Scientist: The target is an ester cyclase from Streptomyces albus: MNDRRFSDLDESVQDELTYNDKVLTRQEYADMIAADIKAVPDLRFDAHLLLTDDDIVACRLWFDCTPTGTLFGQTPTGRRISFGEHVFYRFRAGRIAQVWSLIDRDAVATQLTG

The starting nanobody, numbered sequentially, is: QVQLQESGGGLVQAGGSLRLSCAAAGRTNIILAIGWFRQAPGKEREFVGTMLWGSGKTYYADSVKGRFIISRDNAKNTVYLQMNSLKPEDTAVYYCAALGLFALAGGVYDYWGQGTQVTVSS

Predicted structure:
Amino acid sequence: MNDRRFSDLDESVQDELTYNDKVLTRQEYADMIAADIKAVPDLRFDAHLLLTDDDIVACRLWFDCTPTGTLFGQTPTGRRISFGEHVFYRFRAGRIAQVWSLIDRDAVATQLTG
Amino acid sequence: QVQLQESGGGLVQAGGSLRLSCAAAGRTNIILAIGWFRQAPGKEREFVGTMLWGSGKTYYADSVKGRFIISRDNAKNTVYLQMNSLKPEDTAVYYCAALGLFALAGGVYDYWGQGTQVTVSS
């Protein structure tokens, strides 16, 4: 479902979390994600790999989109792109407390210019 | 899309037990966790507990710890909420929800069932 309700993050995300070792409030985290999603209104994604161990979920996500706004510092060119993300979530008390995200930014840049 | 359907609600005496079911269908490979929530008339929706989809790790609200147990049947893509030692305060509409993957490292409870009524009489 691409219809985002960021007010529902109270139920899934701690009031403060770490994102790539930087402390963010829930609102800062929501704002970051909303800005990225706005750049790619046709975004489709799938989980190519999803693994879990105790309080950690690890995934490899695959995305397909045609950006209409700046994405990861890259100006849109009208070209359709695909790229991966590797992400780890750690939960605390039933909510996301830590996120480590690595997006293949080189693939994005290459596909938008080539 | 993930579709969720709750069942198993009803009327039960205080001190009794009831088991709710949450059947998941559709794109279940994007589910990170299944959560249980409840809402009593005139109150805000309250977290009850959650289970991480793969590992089965569970978390509970303090108000239900030791009384409620979340379990899963992988063959049926179904999560259960076993509610024991029920109190009148547990009376509510119970919802299951799926914490699904969404774009770019986010996760939210985007998928909700329609709810099932649990009424605990004194």

Colleague: All structures and binding effects here are predictions, not measurements, and may be mistaken.

Scientist: What about the binder swaps Leu32→Ala + Phe102→Leu + Leu104→Met + Ala105→Val?

Colleague: On the target, the original residues respectively touch Tyr89, Ile33/Ile37, a Phe63/Phe72/Phe83 cluster and Tyr29. Predicted binding is about unchanged. Met104 keeps the cluster and Val105 takes over target Ile33/Ile37, perhaps offsetting lost contacts.

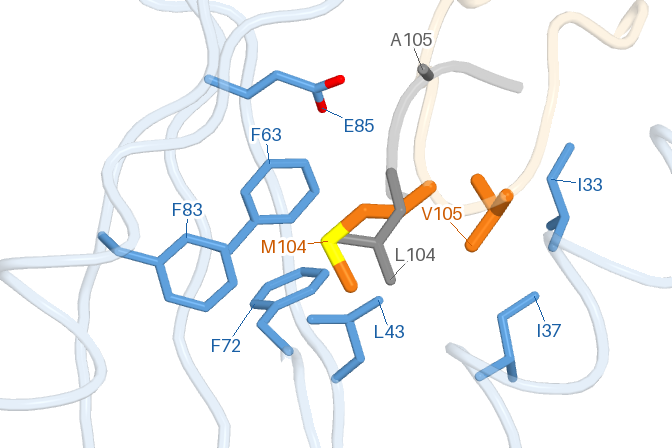
Leu104→Met and Ala105→Val (old side chains gray, new orange) near target Ile33, Ile37 and Phe63 (blue). In every panel, a dashed line is a polar contact in that particular model; some don't hold up in repeat predictions, and the text doesn't count them.

Scientist: And Phe102→Gly + Leu104→Asn, at those same target isoleucines and phenylalanines?

Colleague: No real change is expected. Gly102 makes little contact, but Asn104 hydrogen-bonds to target Tyr19 and Asp36, possibly compensating.

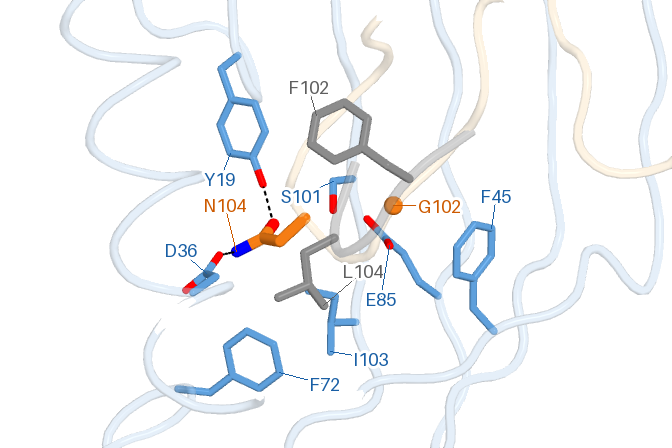
Phe102→Gly and Leu104→Asn near target Tyr19, Asp36 and Phe45.

Scientist: Does Tyr111→Glu matter?

Colleague: Tyr111 has no steady target contact. Predicted binding holds level, probably because glutamate finds none either.

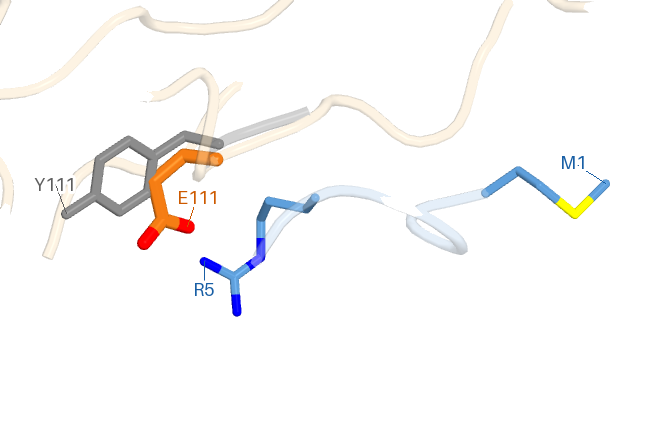
Tyr111→Glu with target Met1 and Arg5.

Scientist: How about Ser55→Asp + Tyr59→Leu in CDR2?

Colleague: Ser55 hydrogen-bonds to target Thr52 and Asp54; Tyr59 lies against target Phe91. The predicted loss is large. No reliable pose emerges, so repulsion from Asp54 and lost aromatic packing are only guesses.

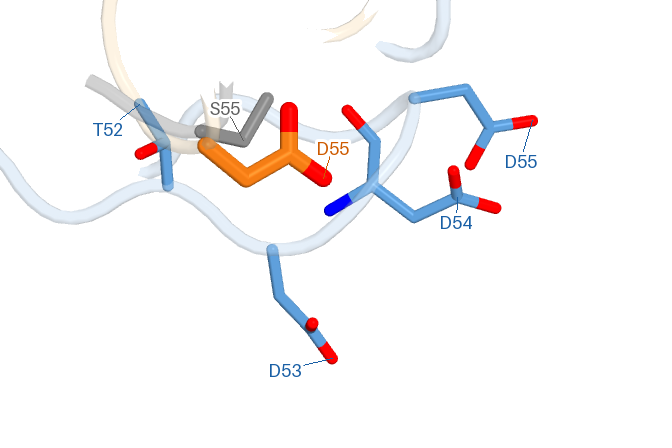
Ser55→Asp, overlaid on the template's pose, near target Asp53, Asp54 and Asp55.

Scientist: And Ile30→Tyr + Ala103→Ile + Val108→Phe + Tyr111→Asp?

Colleague: The first three respectively graze target Asp46, touch Leu43 and meet Arg4/Leu9. Predicted binding stays similar. Their larger replacements add target Phe45, Phe63 and Phe6, but binder Leu104 loses aromatic contacts, perhaps cancelling the benefit.

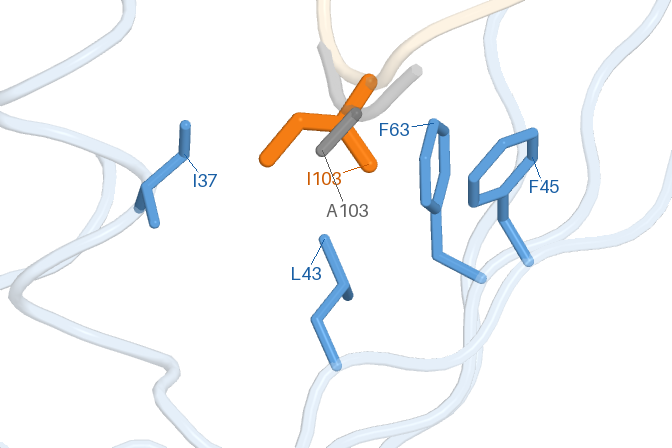
Ala103→Ile near target Leu43 and Phe63.

Scientist: What does Phe102→Gly + Ala103→Pro do in CDR3?

Colleague: Phe102 rests against target Arg4, Ile33 and Ile37, and Ala103 against target Leu43. This is a large predicted gain, and the mutant becomes the template for further swaps. Pro103 now covers target Phe6, Ile33 and Ile37. Glycine may permit a turn that proline stiffens, though neither swap is isolated.

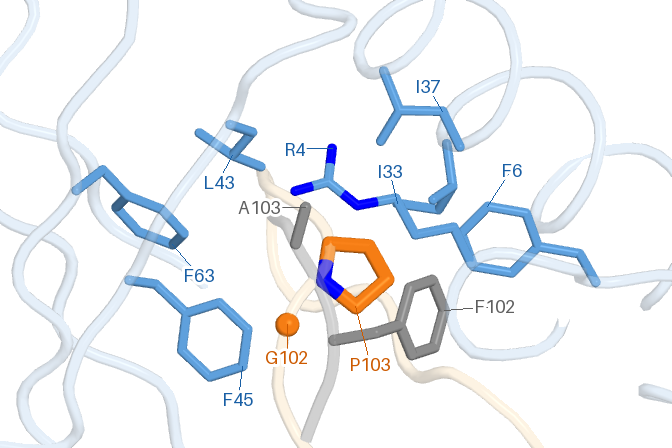
Phe102→Gly and Ala103→Pro near target Phe6, Ile33 and Ile37.

Scientist: And Leu101→Pro?

Colleague: Leu101 contacts target Cys59, Leu61 and Tyr89. The swap is expected to help and joins the template. The binder shifts, setting Pro101 against target Phe45 and Leu61 and restoring binder Arg27's salt bridge to target Asp46. Proline's restricted backbone may favor this fit.

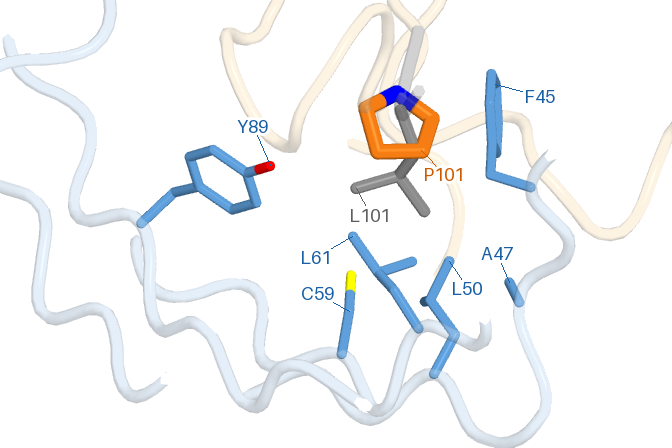
Leu101→Pro near target Phe45, Leu61 and Tyr89.

Scientist: What about Arg27→Met + Gly54→Asn + Lys57→Arg + Gly102→Tyr?

Colleague: Arg27 and Lys57 pair with target Asp46 and Asp54; the glycines skim target Thr52 and Phe45. Predicted binding is sharply reduced. Arg57 keeps its salt bridge and Tyr102 reaches target Phe6, but losing Arg27's charge or Gly102's flexibility may outweigh that.

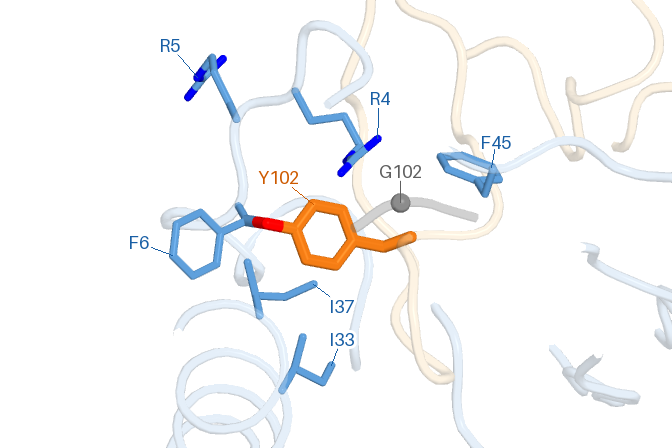
Gly102→Tyr near target Arg4, Phe6 and Ile33.

Scientist: And Ser55→Asn + Gly56→Glu + Ala105→Gly + Asp110→Arg?

Colleague: Ser55 meets target Thr52/Asp54, Gly56 has no steady partner, Ala105 meets target Tyr29/Val87/Tyr89, and Asp110 brushes target Arg4. Predicted binding hardly moves. Asn55 and Gly105 retain hydrogen bonds to target Asp54 and Tyr29, and the new charges scarcely engage, which may explain it.

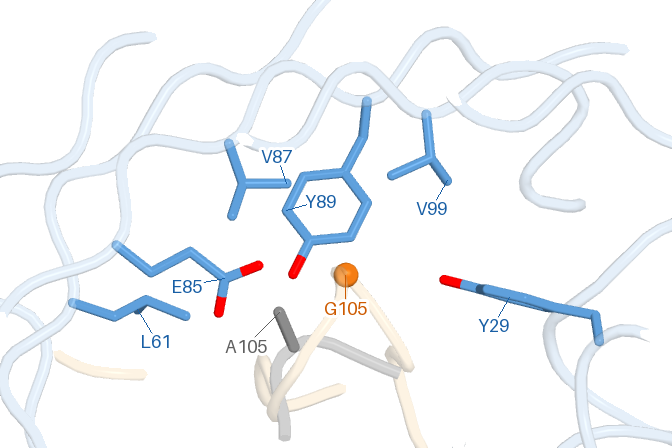
Ala105→Gly near target Tyr29, Val87 and Tyr89.

Scientist: How does Pro103→Ser + Gly106→Glu + Tyr109→Glu + Tyr111→Leu fare?

Colleague: These respectively touch target Ile37, Tyr29, Glu11/Ser12 and, faintly, Phe45. The swaps are expected to hurt badly. The pose moves, and although Ser103 hydrogen-bonds to target Glu85, neither new glutamate keeps its predecessor's contacts. Added negative charge may suit this acidic surface poorly.

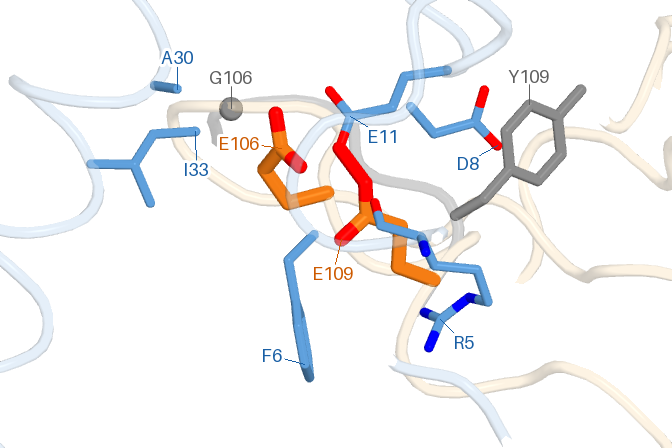
Gly106→Glu and Tyr109→Glu, with the old binder overlaid on the new pose, near target Phe6, Asp8 and Glu11.

Scientist: And Gly56→Glu alone?

Colleague: Gly56 lacks a steady target partner. The swap is predicted to be neutral, presumably because glutamate also stays clear of the interface.

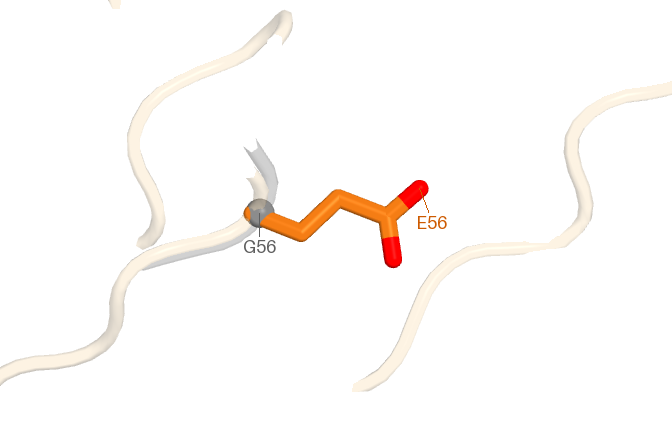
Gly56→Glu, with no target residue close enough to draw.

Scientist: What about Asn29→Phe + Ile31→Val in CDR1?

Colleague: Asn29 hydrogen-bonds to target Asp46 and Ala47; Ile31 grazes target Leu50. A large predicted loss follows. Val31 behaves similarly to isoleucine, but Phe29's ring cannot form those bonds and binder Arg27 also lets go, suggesting a disrupted polar network.

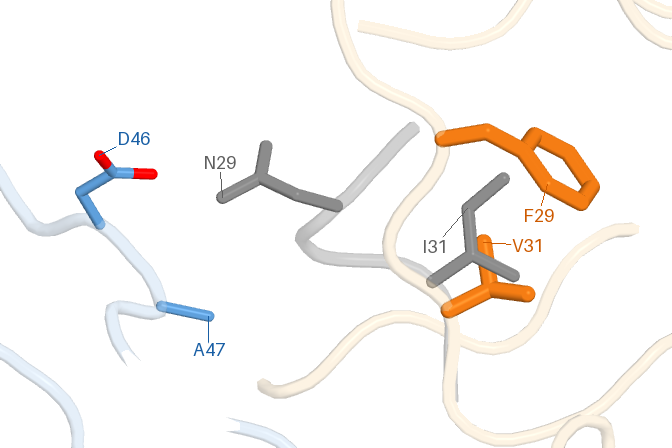
Asn29→Phe and Ile31→Val near target Asp46 and Ala47.

Scientist: And Arg27→Glu + Asn29→Leu + Leu52→Phe + Tyr109→Ile?

Colleague: The first two hold target Asp46, Leu52 touches target Asp55/Phe91, and Tyr109 target Glu11/Ser12. Predicted binding is reduced. In a shifted pose, Phe52 adds packing, but Glu27 and Leu29 disengage, plausibly because neither complements an aspartate.

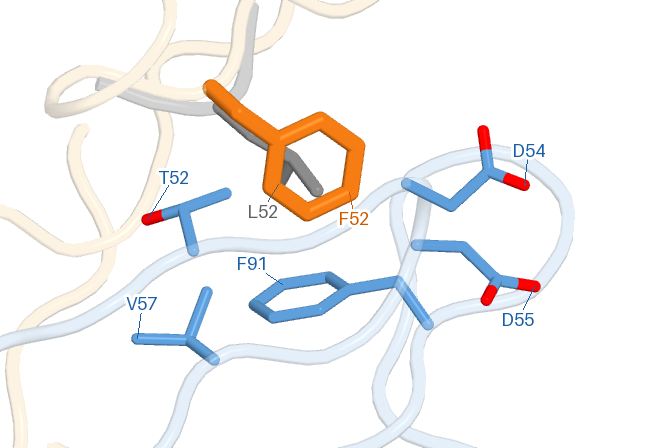
Leu52→Phe near target Thr52, Val57 and Phe91.

Scientist: How about Pro101→Leu + Gly102→Ser + Ala105→Leu + Asp110→Arg?

Colleague: The first two sit by target Phe45, Ala105 by target Val87, and Asp110 by target Arg4. Predicted binding falls steeply. Leu105 moves to target Leu9/Ile33, and Arg110 approaches the like-charged target Arg4. Repulsion or an altered loop shape could be responsible.

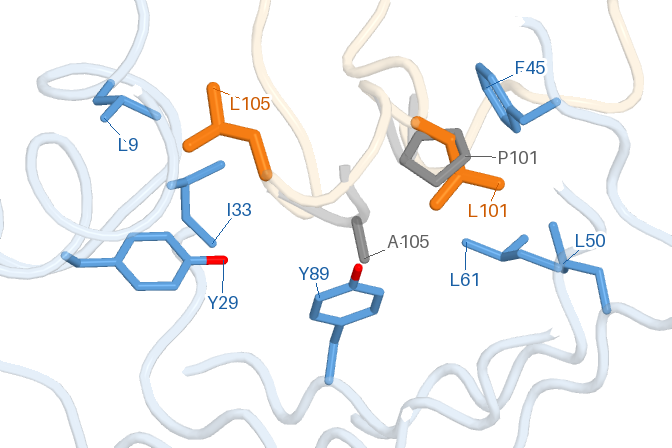
Pro101→Leu and Ala105→Leu near target Leu9, Ile33 and Phe45.

Scientist: And Asp110→Arg by itself, where aspartate just grazes target Arg4?

Colleague: It is expected to hurt greatly. Arg110 lies against target Asn2, while binder Arg27 and Asn29 lose hydrogen bonds. An earlier mutant tolerates this swap, so its effect seems to depend on accompanying residues.

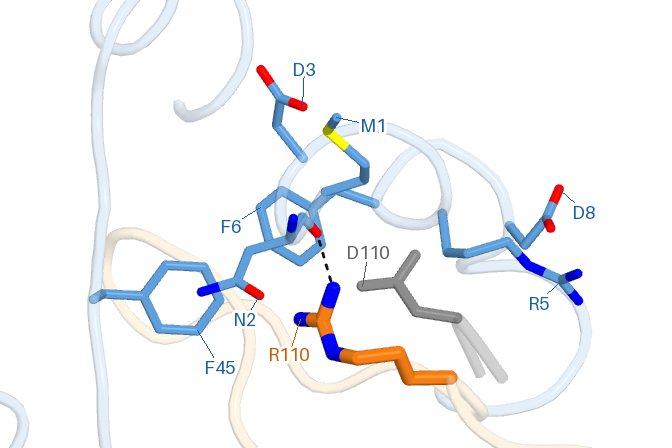
Asp110→Arg near target Asn2, Arg5 and Phe6.

Scientist: What about Ser55→Asn + Gly100→Thr + Ala105→Gly + Asp110→Arg?

Colleague: Gly100 has no steady partner; the others sit at target Asp54, Tyr29 and Arg4. Predicted binding is improved, making this the template. Gly105's backbone bonds to target Tyr29 and Glu85, and Arg110 to target Arg4's backbone. The similar mutant with Gly56→Glu instead of Gly100→Thr is neutral, which points to Thr100. Lacking steady target contact, it may act by shaping the loop.

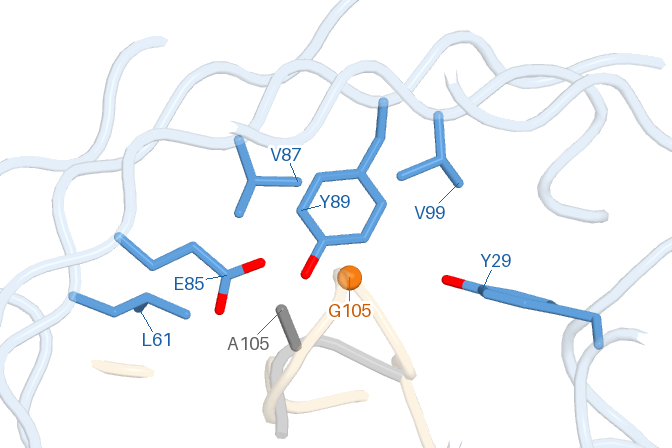
Ala105→Gly near target Tyr29, Glu85 and Tyr89.

Scientist: And Leu52→Ile + Leu104→Ser + Gly105→Gln + Tyr109→Phe?

Colleague: Leu104 nestles against target Tyr19, Met32 and Ile33; the others meet target Phe91, Tyr29/Glu85 and Glu11/Ser12. The predicted loss is severe. Ile52 and Phe109 keep most contacts, but Ser104 trades packing for hydrogen bonds and Gln105 loses glycine's backbone bonds, making them the likelier causes.

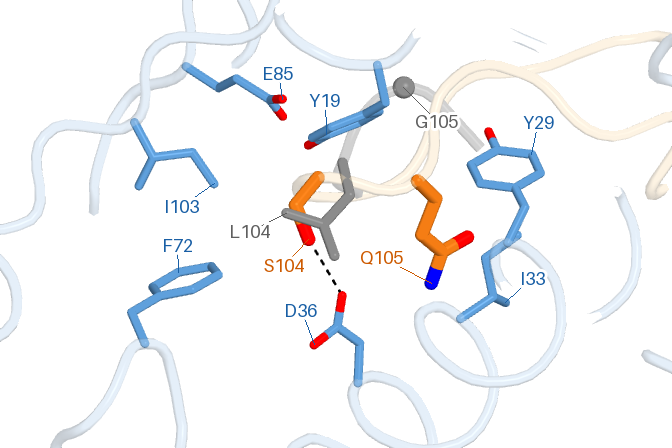
Leu104→Ser and Gly105→Gln near target Tyr19, Ile33 and Glu85.

Scientist: What does Asn29→Arg + Gly105→Ser do?

Colleague: Asn29 now only skims target Asp46, while Gly105 bonds to target Tyr29 and Glu85. The pair is expected to hurt. Yet Arg29 forms a salt bridge with target Asp46 and Ser105 adds hydrogen bonds, so their contacts don't explain the result.

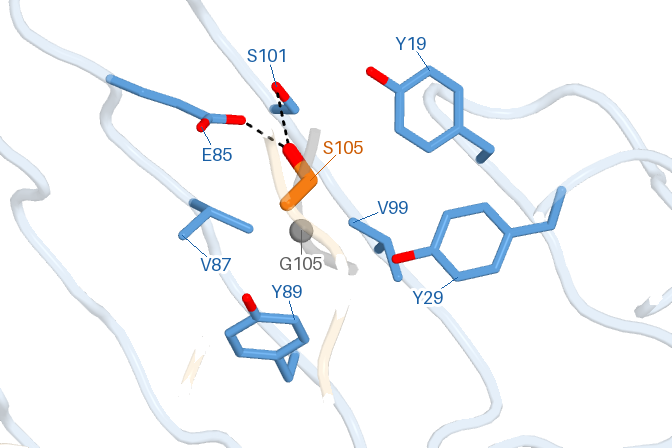
Gly105→Ser near target Glu85, Tyr89 and Ser101.

Scientist: Which design is best overall?

Colleague: The template carrying Ser55→Asn + Gly100→Thr + Leu101→Pro + Phe102→Gly + Ala103→Pro + Ala105→Gly + Asp110→Arg, a large predicted gain over the start with a confidently modelled interface: QVQLQESGGGLVQAGGSLRLSCAAAGRTNIILAIGWFRQAPGKEREFVGTMLWGNGKTYYADSVKGRFIISRDNAKNTVYLQMNSLKPEDTAVYYCAALTPGPLGGGVYRYWGQGTQVTVSS

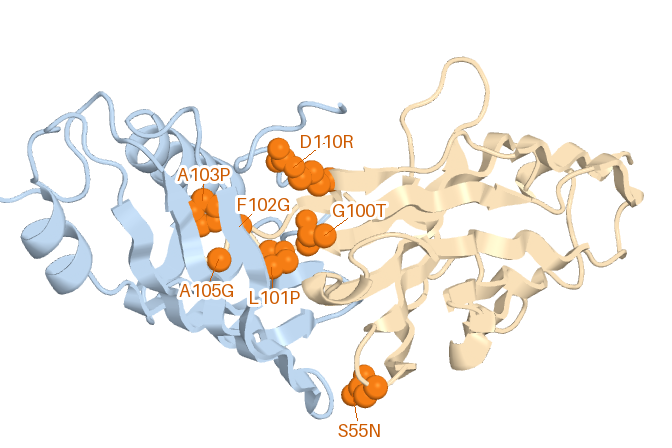
The final complex, with the target pale blue, the binder pale orange and changed side chains as orange spheres.

Scientist: So what does this target want from a binder?

Colleague: The predictions favor CDR3 shape over added bulk: Pro101, Gly102 and Pro103 along the hydrophobic surface around target Phe45, Leu61 and Ile37, then Leu104 for packing and a small residue at 105 for backbone hydrogen bonds. Binder Arg110 features in a gain only alongside Asn55, Thr100 and Gly105.

Around that core, they favor positive Arg27 and Lys57 facing target Asp46 and Asp54, hydrophobic Leu52 and Tyr59 on target Phe91, and aromatic Tyr109 by target Glu11. Mostly from combined swaps, they argue against acidic residues at binder positions 27, 55, 106 and 109, hydrophobic ones at 29, and replacing the proline-glycine-proline stretch.